Target, the cyclic di-GMP phosphodiesterase response regulator RpfG from Eubacterium: MQALIKTQFERCSESVRQHCLRTGSWIRKIIKELGREELLSIWQLEEMSPVDYHDIGKAETEDTPGHCTMGAQFFRNLYETKTTCFAEQIFCSVAADLCRFHHYRYDGKDNPKMVSGQDIPVIARVCAVANAFDHLQESGRQPDEAYENICKESGILYDPAVVQALGEAIHQ

Starting binder, a 116-residue nanobody (VHH): QLQLVESGGGLVQAGGSLRLSCTASGSAKGMGWFRQGPGKEREFVAVIFVKVDFIYYVDSVKGRFTISRDNAKNTLYLQMNSLKSEDTAVYYCAASKKSTPDLSYWGKGTRVTVSS

Computed backbone of the complex, before any changes:
């Protein structure tokens, strides 16, 4: 299973892979600031974490929301056909949720079936903030400027508790 | 050694409801439900870790099944609503003493049969 994930991720461009890894690093920091770091150990599969793969669907398409669907389908197929133990099942399930939901708005506006708030998986709520933070910095913004932009969308695009945790993580 | 005893299985018509219980002989940090249908491999259904901080369901049961835990009684529940014939299975309780997906302790199972 792990070799298939690595091979699929290598089909992404170098810039997509580096973005995924930087976003995963911020997801870990934010989860720790939320006091939820046991999630990281529950999700871990050997040396791999689902937090590093939010854009793996870009191996197939750059389209949004298409890459979210393709990434989720990739991990769902692995879940159904390649998992041999519960640890692998949790990994794939969490990775699929990350891929599918990381562009969902916290307020539910324009989301499929109006899914909102705490009904969005926590990994996706954290990723939405971490992903935005990485993209804003890639565009040339400093961390504090990127954070200010994210704060403007708190409670709209982003979970307010996650936004607060990012602010704390930046100053470490 | 942690012992797990399931109860609440039975025969129910499609569209009906059942509530499964699993009583543990001691405390566990993670508990979950698995099921094995006729001629099928055992599959994950739902899990709960660190009280109610992490709950996860297989897609086929989302919106129909609810996992919950009474920590004072060391008891895990699975409320199953809108039951379908494909939910027919032996349901197993599983547990871990660690906050990891290593579910080392298993019950003997309770049978759920959903008639059409």
């Amino acid at each position: 299973m792990q070799a298939l994930i690595k091979t699929q991720f290598e089909r992404c461009s170098e810039s997509v892979r580096q973005h995924c890894l930087r976003t995963g690093s911020w997801i870990r920091k934010i989860i720790k600031e939320l006091g939820r770091e046991e999630l990281l150990s529950i999700w871990q599969l050997e040396e791999m974490s689902p937090v590093d793969y939010h854009d793996i669907g870009k191996a197939e398409t750059e389209d949004t929301p298409g890459h979210c669907t393709m990434g989720a389908q990739f991990f769902r197929n692995l879940y159904e056909t390649k998992t041999t133990c519960f640890a692998e099942q949790i990994f794939c399930s969490v990775a699929a949720d990350l891929c599918r939901f990381h562009h969902y708005r916290y307020d539910g506006k324009d989301n499929p079936k109006m899914v909102s708030g705490q009904d969005i998986p926590v990994i996706a709520r954290v990723c939405a903030v971490a992903n935005a933070f990485d993209h804003l910095q890639e565009s040339g913004r400093q961390p504090d400027e990127a954070y200010e932009n994210i704060c403007k969308e708190s409670g709209i695009l982003y979970d307010p508790a996650v936004v607060q945790a990012l602010g704390e993580a930046i100053h470490q | 050694q942690l012992q797990l005893v399931e109860s609440g299985g039975g025969l129910v018509q499609a569209g009906g409801s059942l509530r499964l219980s699993c009583t543990a002989s001691g405390s566990a940090k993670g508990m979950g439900w698995f099921r094995q249908g006729p001629g099928k491999e055992r599959e994950f259904v739902a899990v709960i870790f660190v009280k109610v901080d992490f709950i996860y369901y297989v897609d086929s049961v989302k919106g129909r099944f609810t996992i919950s835990r009474d920590n004072a009684k060391n008891t895990l529940y699975l409320q199953m609503n809108s039951l379908k014939s494909e939910d027919t299975a032996v349901y197993y309780c599983a547990a871990s003493k660690k906050s990891t997906p290593d579910l080392s302790y298993w019950g003997k199972g309770t049978r759920v049969t959903v008639s059409s």

The site was mostly helical, with a hydrophobic patch that included target L39, I42, W43 and F86, along with charged residues such as R36, E38, R76 and D97. In the starting design, binder F34, F44, V47, P101 and L103 gathered around target F86, while binder F49 and F54 lay against target I42. Binder Y56 hydrogen-bonded to target S93 and D97, and binder D59 and K62 formed salt bridges with target R76 and D97, respectively. Numbering is sequential along each chain and follows no antibody scheme.

The structures and binding effects here, however plausible, were all computed rather than measured. Each round made one change to the reference, meaning the best design up to that point, and every change was in the binder.

## Round 1: D53W

This round examined D53W, and predicted binding was greatly diminished. Binder D53 had made a backbone hydrogen bond with target R36, whereas the variant could not be placed reliably on the target. A backbone bond need not depend on the side chain, so that contact alone did not explain the loss.

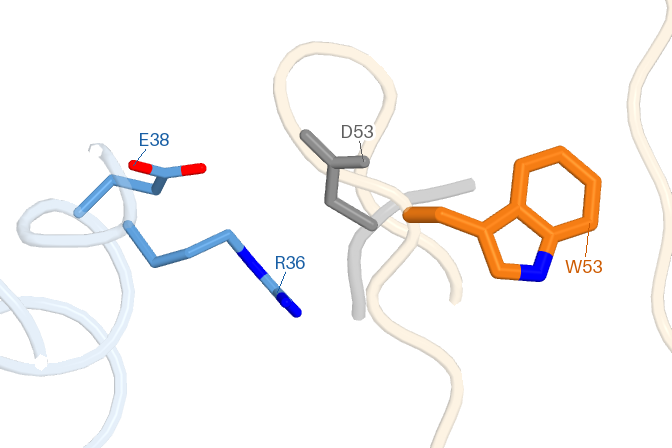
D53W overlaid on the reference pose near target R36 and E38, with the old side chain gray, the new one orange and target residues blue. The close-ups each come from a single predicted structure, whose polar contacts are dashed; the text goes by what most predictions agree on, which may be fewer bonds.

## Round 2: S99R

The S99R variant was predicted to be a much weaker binder than the reference. Binder S99 had only grazed target E38, S41 and I42, and with arginine no dependable complex emerged. Pairing with the target's glutamate might look attractive, but there may have been too little room for such a long side chain.

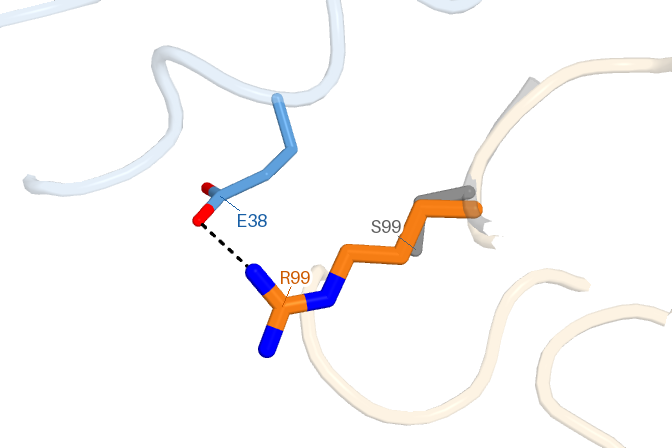
S99R beside target E38.

## Round 3: F54L

Judged against the reference, the F54L variant's modelled hold on the target was far looser. Binder F54 had rested on target L39, I42 and W43, and the leucine variant had no convincing bound arrangement. Leucine is also hydrophobic, which suggested that the size and flat face of the ring mattered.

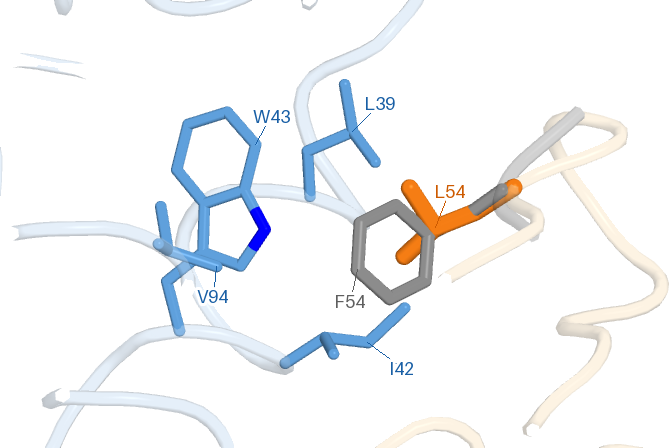
F54L overlaid on the reference pose, with target L39, I42, W43 and V94.

## Round 4: F54W

The model estimated that F54W boosted binding. Tryptophan kept the contacts with target L39, I42 and W43 and also reached I90 and V94, so its larger ring system probably filled the hydrophobic patch more completely.

Elsewhere, binder R42 gained a backbone hydrogen bond to target Q89, binder E43 a hydrogen bond to target Y79, and binder F44 a contact with target Q89. F54W was carried forward in the new reference.

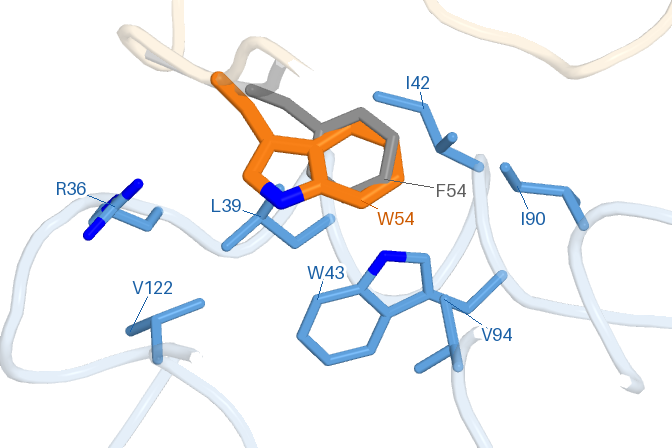
F54W among target L39, I42, W43, I90 and V94.

## Round 5: S99D

Next came S99D, which reduced predicted binding. In the reference, binder S99 hydrogen-bonded to target E38 and lay against both E38 and I42. Aspartate still touched both, but replaced the hydrogen bond with a negative charge beside the glutamate, a likely source of repulsion. The contacts that binder R42, E43 and F44 had gained in round 4 also disappeared.

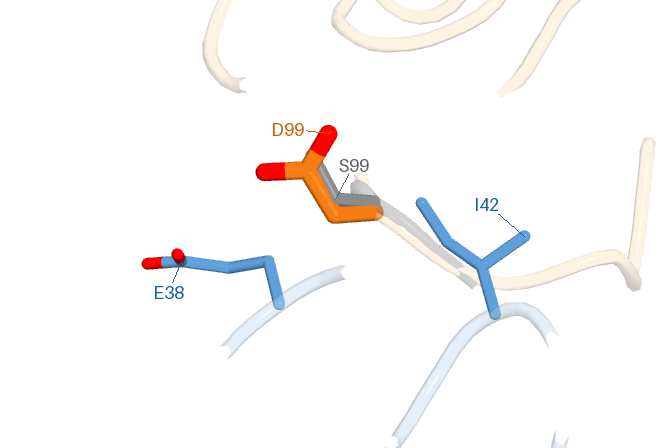
S99D next to target E38 and I42.

## Round 6: W54M

The W54M variant was computed to bind much more weakly than the reference. Where binder W54 had spanned the patch from target L39 to V94, methionine left the nanobody without a trustworthy placement. A slim, flexible chain presumably could not stand in for a broad, rigid ring, in line with the leucine result.

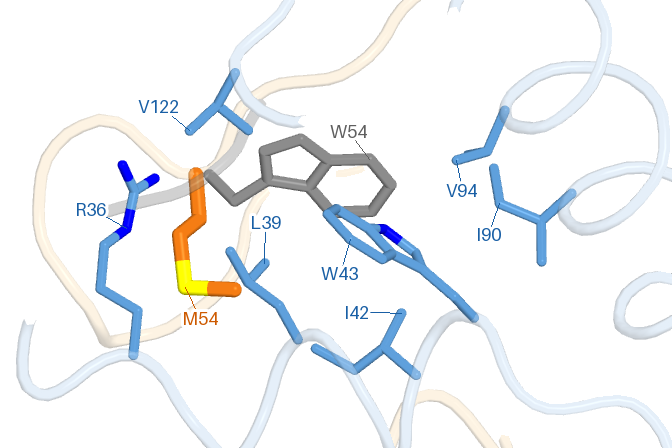
W54M superimposed on the reference pose, with target L39, I42, W43, I90 and V94.

## Round 7: W54Y

With W54Y, the predicted grip on the target was looser than the reference's. Tyrosine retained target L39, I42 and W43 but lost I90 and V94, covering the same residues phenylalanine had. Binder R42 lost its bond to target Q89, and binder E43 and F44 lost interactions with target Y79. A single ring apparently covered only part of the patch.

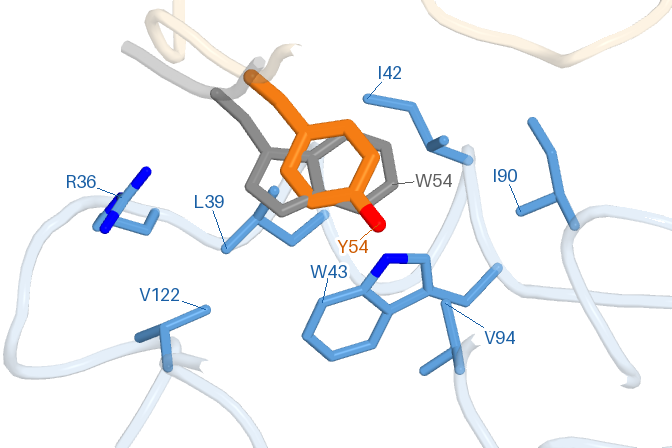
W54Y facing target L39, I42, W43, I90 and V94.

## Round 8: L103F

By the model's estimate, L103F boosted binding greatly. Both side chains lay against target F86, so the partner stayed the same, but phenylalanine may have offered a better ring-to-ring fit alongside binder F34 and F44.

Binder K29 also gained a salt bridge with target E38, while binder P101 lost contact with target A87. L103F joined F54W in the reference.

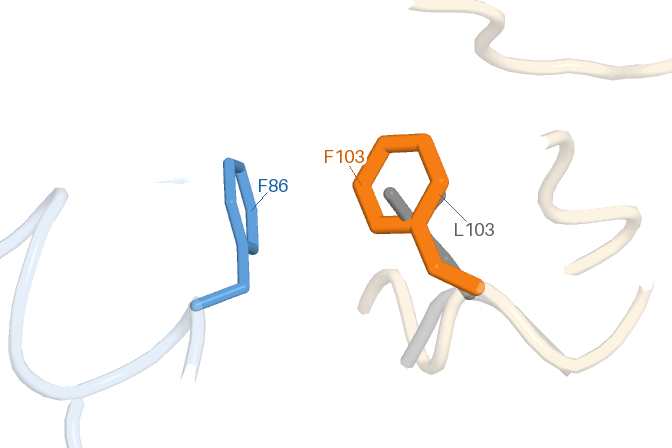
L103F against target F86.

## Round 9: P101L

Here the change was P101L, and predicted binding fell sharply. Binder P101 had touched target I42 and F86; leucine kept I42 but traded F86 for A87 and I90. Binder S99 picked up contacts with target S41 and I42, yet the hydrogen bonds from binder R42, E43 and F44 to target Q89 and Y79 were lost. Proline's compact ring may have held the loop in a shape suited to target F86.

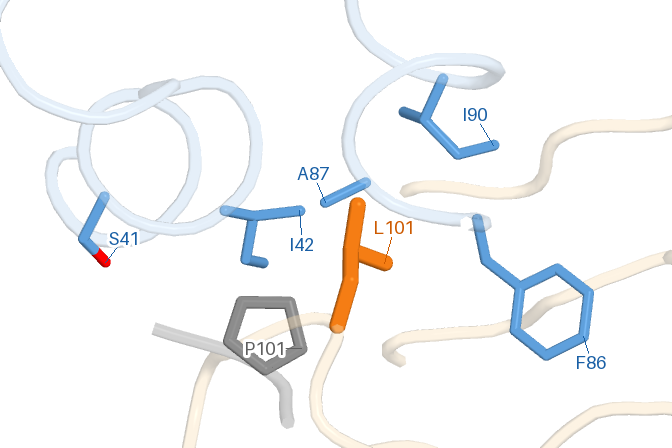
P101L with target S41, I42, F86, A87 and I90.

## Round 10: W54Y alongside F103

The W54Y variant, now made with binder F103 present, was predicted to be far weaker than the reference. Tyrosine touched target L39 and W43 and hydrogen-bonded to the latter, but gave up I42, I90 and V94. Binder P101 regained target A87, while binder R42 and E43 lost their hydrogen bonds. The new polar contact seemed a poor exchange for tryptophan's hydrophobic coverage.

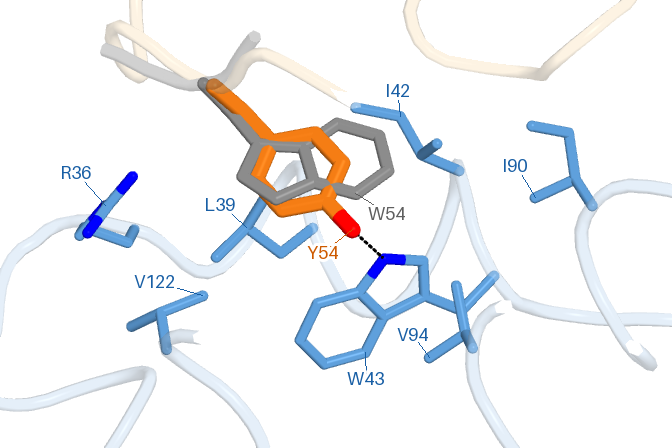
W54Y amid target L39, I42, W43, I90 and V94.

## Round 11: S99Y

Compared with the reference, S99Y had a looser modelled hold. Tyrosine leaned on target E38 and I42 and made a backbone hydrogen bond to target S41, but serine's hydrogen bond to E38 was gone. So were the salt bridges from binder K29 to target E38 and from binder K62 to target D97, although binder P101 gained target A87. The added bulk probably cost more in polar interactions than it returned in packing.

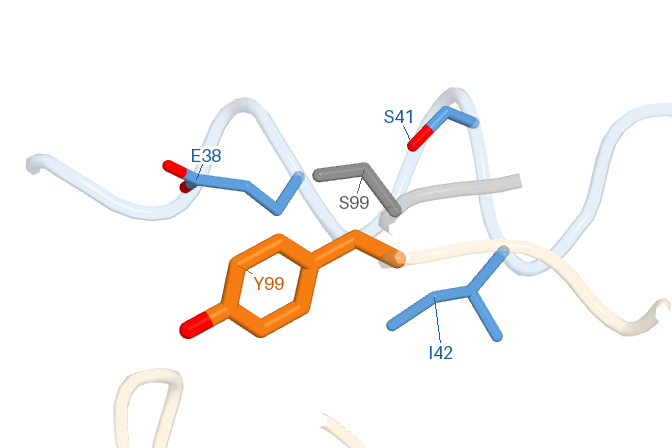
S99Y near target E38, S41 and I42.

## Round 12: T100K

The model estimated that T100K diminished binding severely. Binder T100 had only brushed target S41, and lysine made similarly faint contact with target S41, Q44 and E46, forming no salt bridge. Binder R42, E43 and F44 lost their hydrogen bonds to target Q89 and Y79. The local contacts did not explain so large an effect, though a shift in how the nanobody sat was possible.

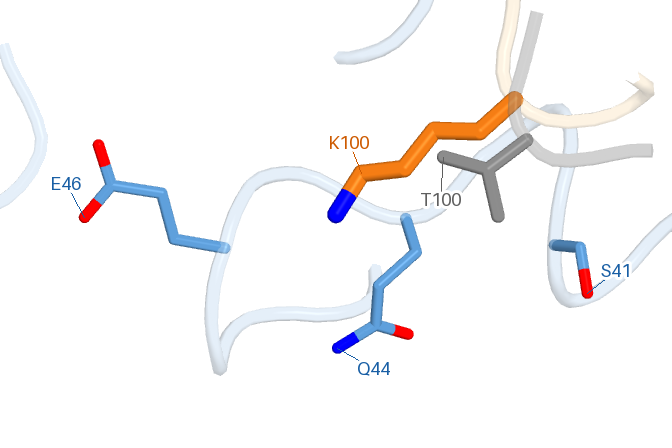
T100K with target S41, Q44 and E46.

## Round 13: V52Y

When V52Y was examined, computed binding dropped steeply. Binder V52 had nestled against target R36, E38 and L39, with a backbone hydrogen bond to R36. The tyrosine variant gave no reliable binding geometry, perhaps because a space that suited a short, branched side chain could not take the ring.

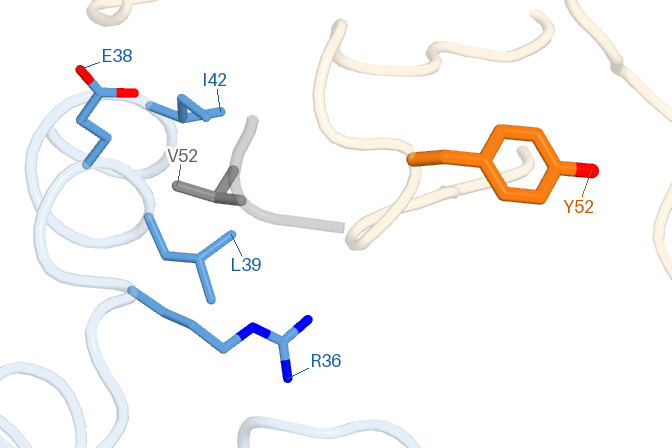
V52Y overlaid on the reference pose, with target R36, E38, L39 and I42.

## Round 14: F49L

The F49L variant was expected to be a much weaker binder than the reference. Binder F49 had pressed against target I42, and with leucine the model could not settle on a complex. The ring may have been needed to cover that isoleucine or to support neighbouring binder side chains.

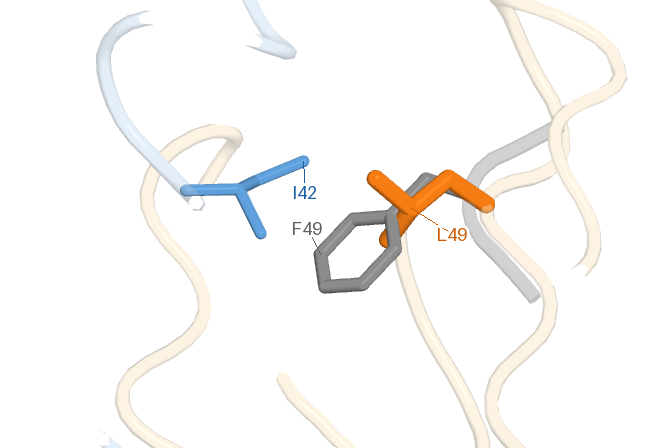
F49L beside target I42.

## Round 15: P101W

Judged against the reference, the P101W variant's predicted hold was far looser. Tryptophan contacted target I42 and I90 and hydrogen-bonded to the I42 backbone, and binder T100 also reached that isoleucine. However, proline's contact with target F86 vanished, as did interactions of binder R42 with target Q89 and of binder E43 and F44 with target Y79. As with leucine, new contacts apparently could not make up for proline's fit.

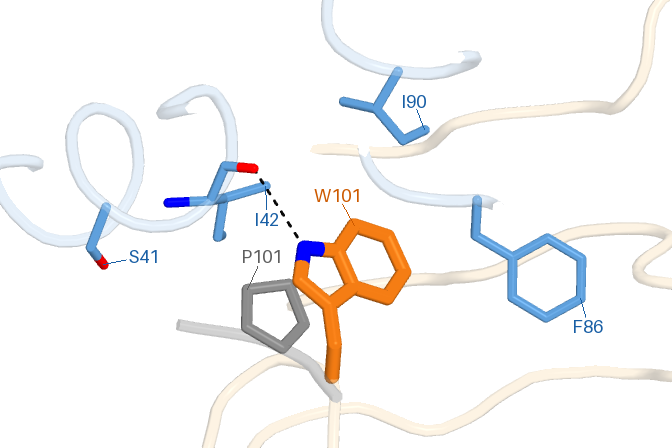
P101W among target S41, I42, F86 and I90.

## Round 16: K98E

The model indicated that K98E improved binding. Neither lysine nor glutamate kept up any contact with the target, but binder S99 gained packing against target I42, and binder P101 against target A87. The effect was presumably indirect, through loop shape or overall charge, and the contacts could not say which. K98E was carried forward with F54W and L103F.

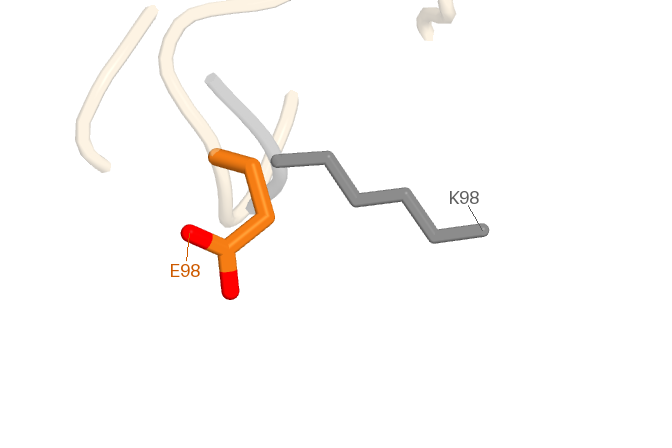
K98E, with no target residue near enough to be drawn.

## Round 17: K51N

This round tested K51N, which greatly reduced predicted binding. Binder K51 had lain along target E38 and formed a salt bridge with it, while the variant had no credible docked position. Asparagine is shorter and neutral, so it probably lacked both the reach and the charge for that pairing.

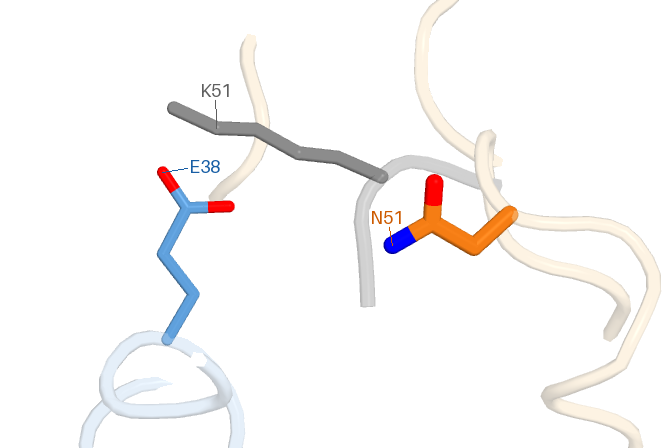
K51N superimposed on the reference pose beside target E38.

## Round 18: W54V

The W54V variant was predicted to bind far more weakly than the reference. Of tryptophan's partners, valine kept only target L39. Binder F49 picked up target F86, and binder Y56 picked up target I42 and W43, while binder R42 and E43 let go of target Q89 and Y79. This looked like an interface rearranging around a gap that valine was too small to fill.

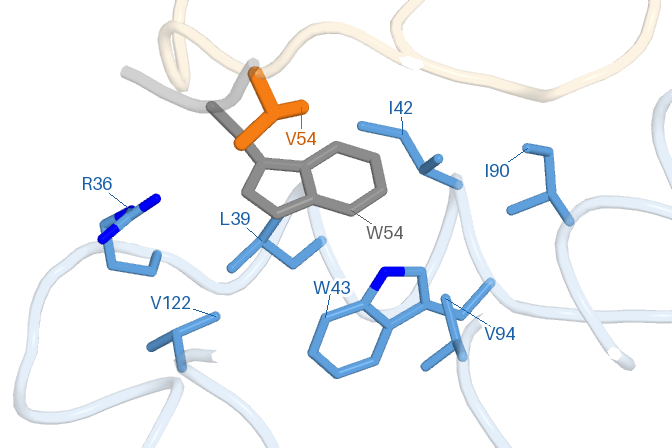
W54V with target L39, I42, W43, I90 and V94.

## The best design and what the predictions favor

The top-ranked design carried F54W, K98E and L103F, and was predicted to bind far better than the start, with a confidently modelled interface.

Its sequence: QLQLVESGGGLVQAGGSLRLSCTASGSAKGMGWFRQGPGKEREFVAVIFVKVDWIYYVDSVKGRFTISRDNAKNTLYLQMNSLKSEDTAVYYCAASKESTPDFSYWGKGTRVTVSS

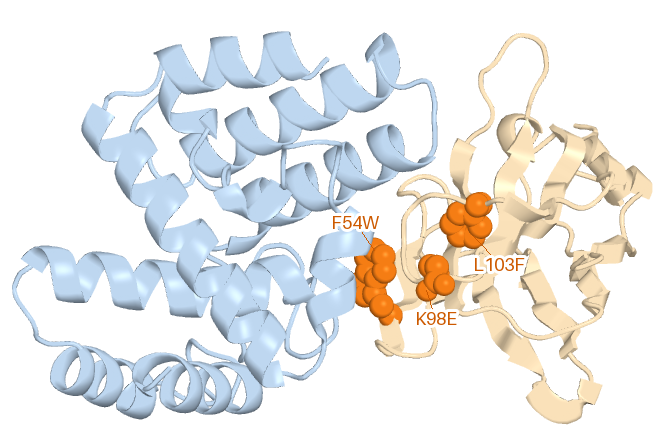
The whole final complex, with the target pale blue, the binder pale orange and the side chains that differ from the start as orange spheres.

The predictions favored broad aromatic coverage of this target's hydrophobic surface. At binder position 54, tryptophan was the only residue tried that reached target I90 and V94 as well as L39, I42 and W43. Phenylalanine beat leucine both at binder position 103, against target F86, and at 49, against target I42. Binder P101 touched both of those target residues and outperformed the larger replacements. Binder F34, F44 and V47 completed the cluster around target F86, though they were never varied.

Around target E38, the preference was for a long, positive lysine at binder position 51 and a small, neutral, hydrogen-bonding serine at 99. Binder V52 and D53 were best left alone beside target R36, as was binder T100, and glutamate ranked above lysine at binder position 98 without steady contact. The hydrogen bonds from binder R42 and E43 to target Q89 and Y79 tracked with the better designs, but were not tested directly. Nor were those from binder Y56 to target S93 and D97.

The changes to avoid, by these predictions, were smaller side chains at binder positions 49 and 54, bulkier ones at 52, 53 and 99 through 101, a negative charge next to target E38, and removal of the salt bridge that binder K51 made with it.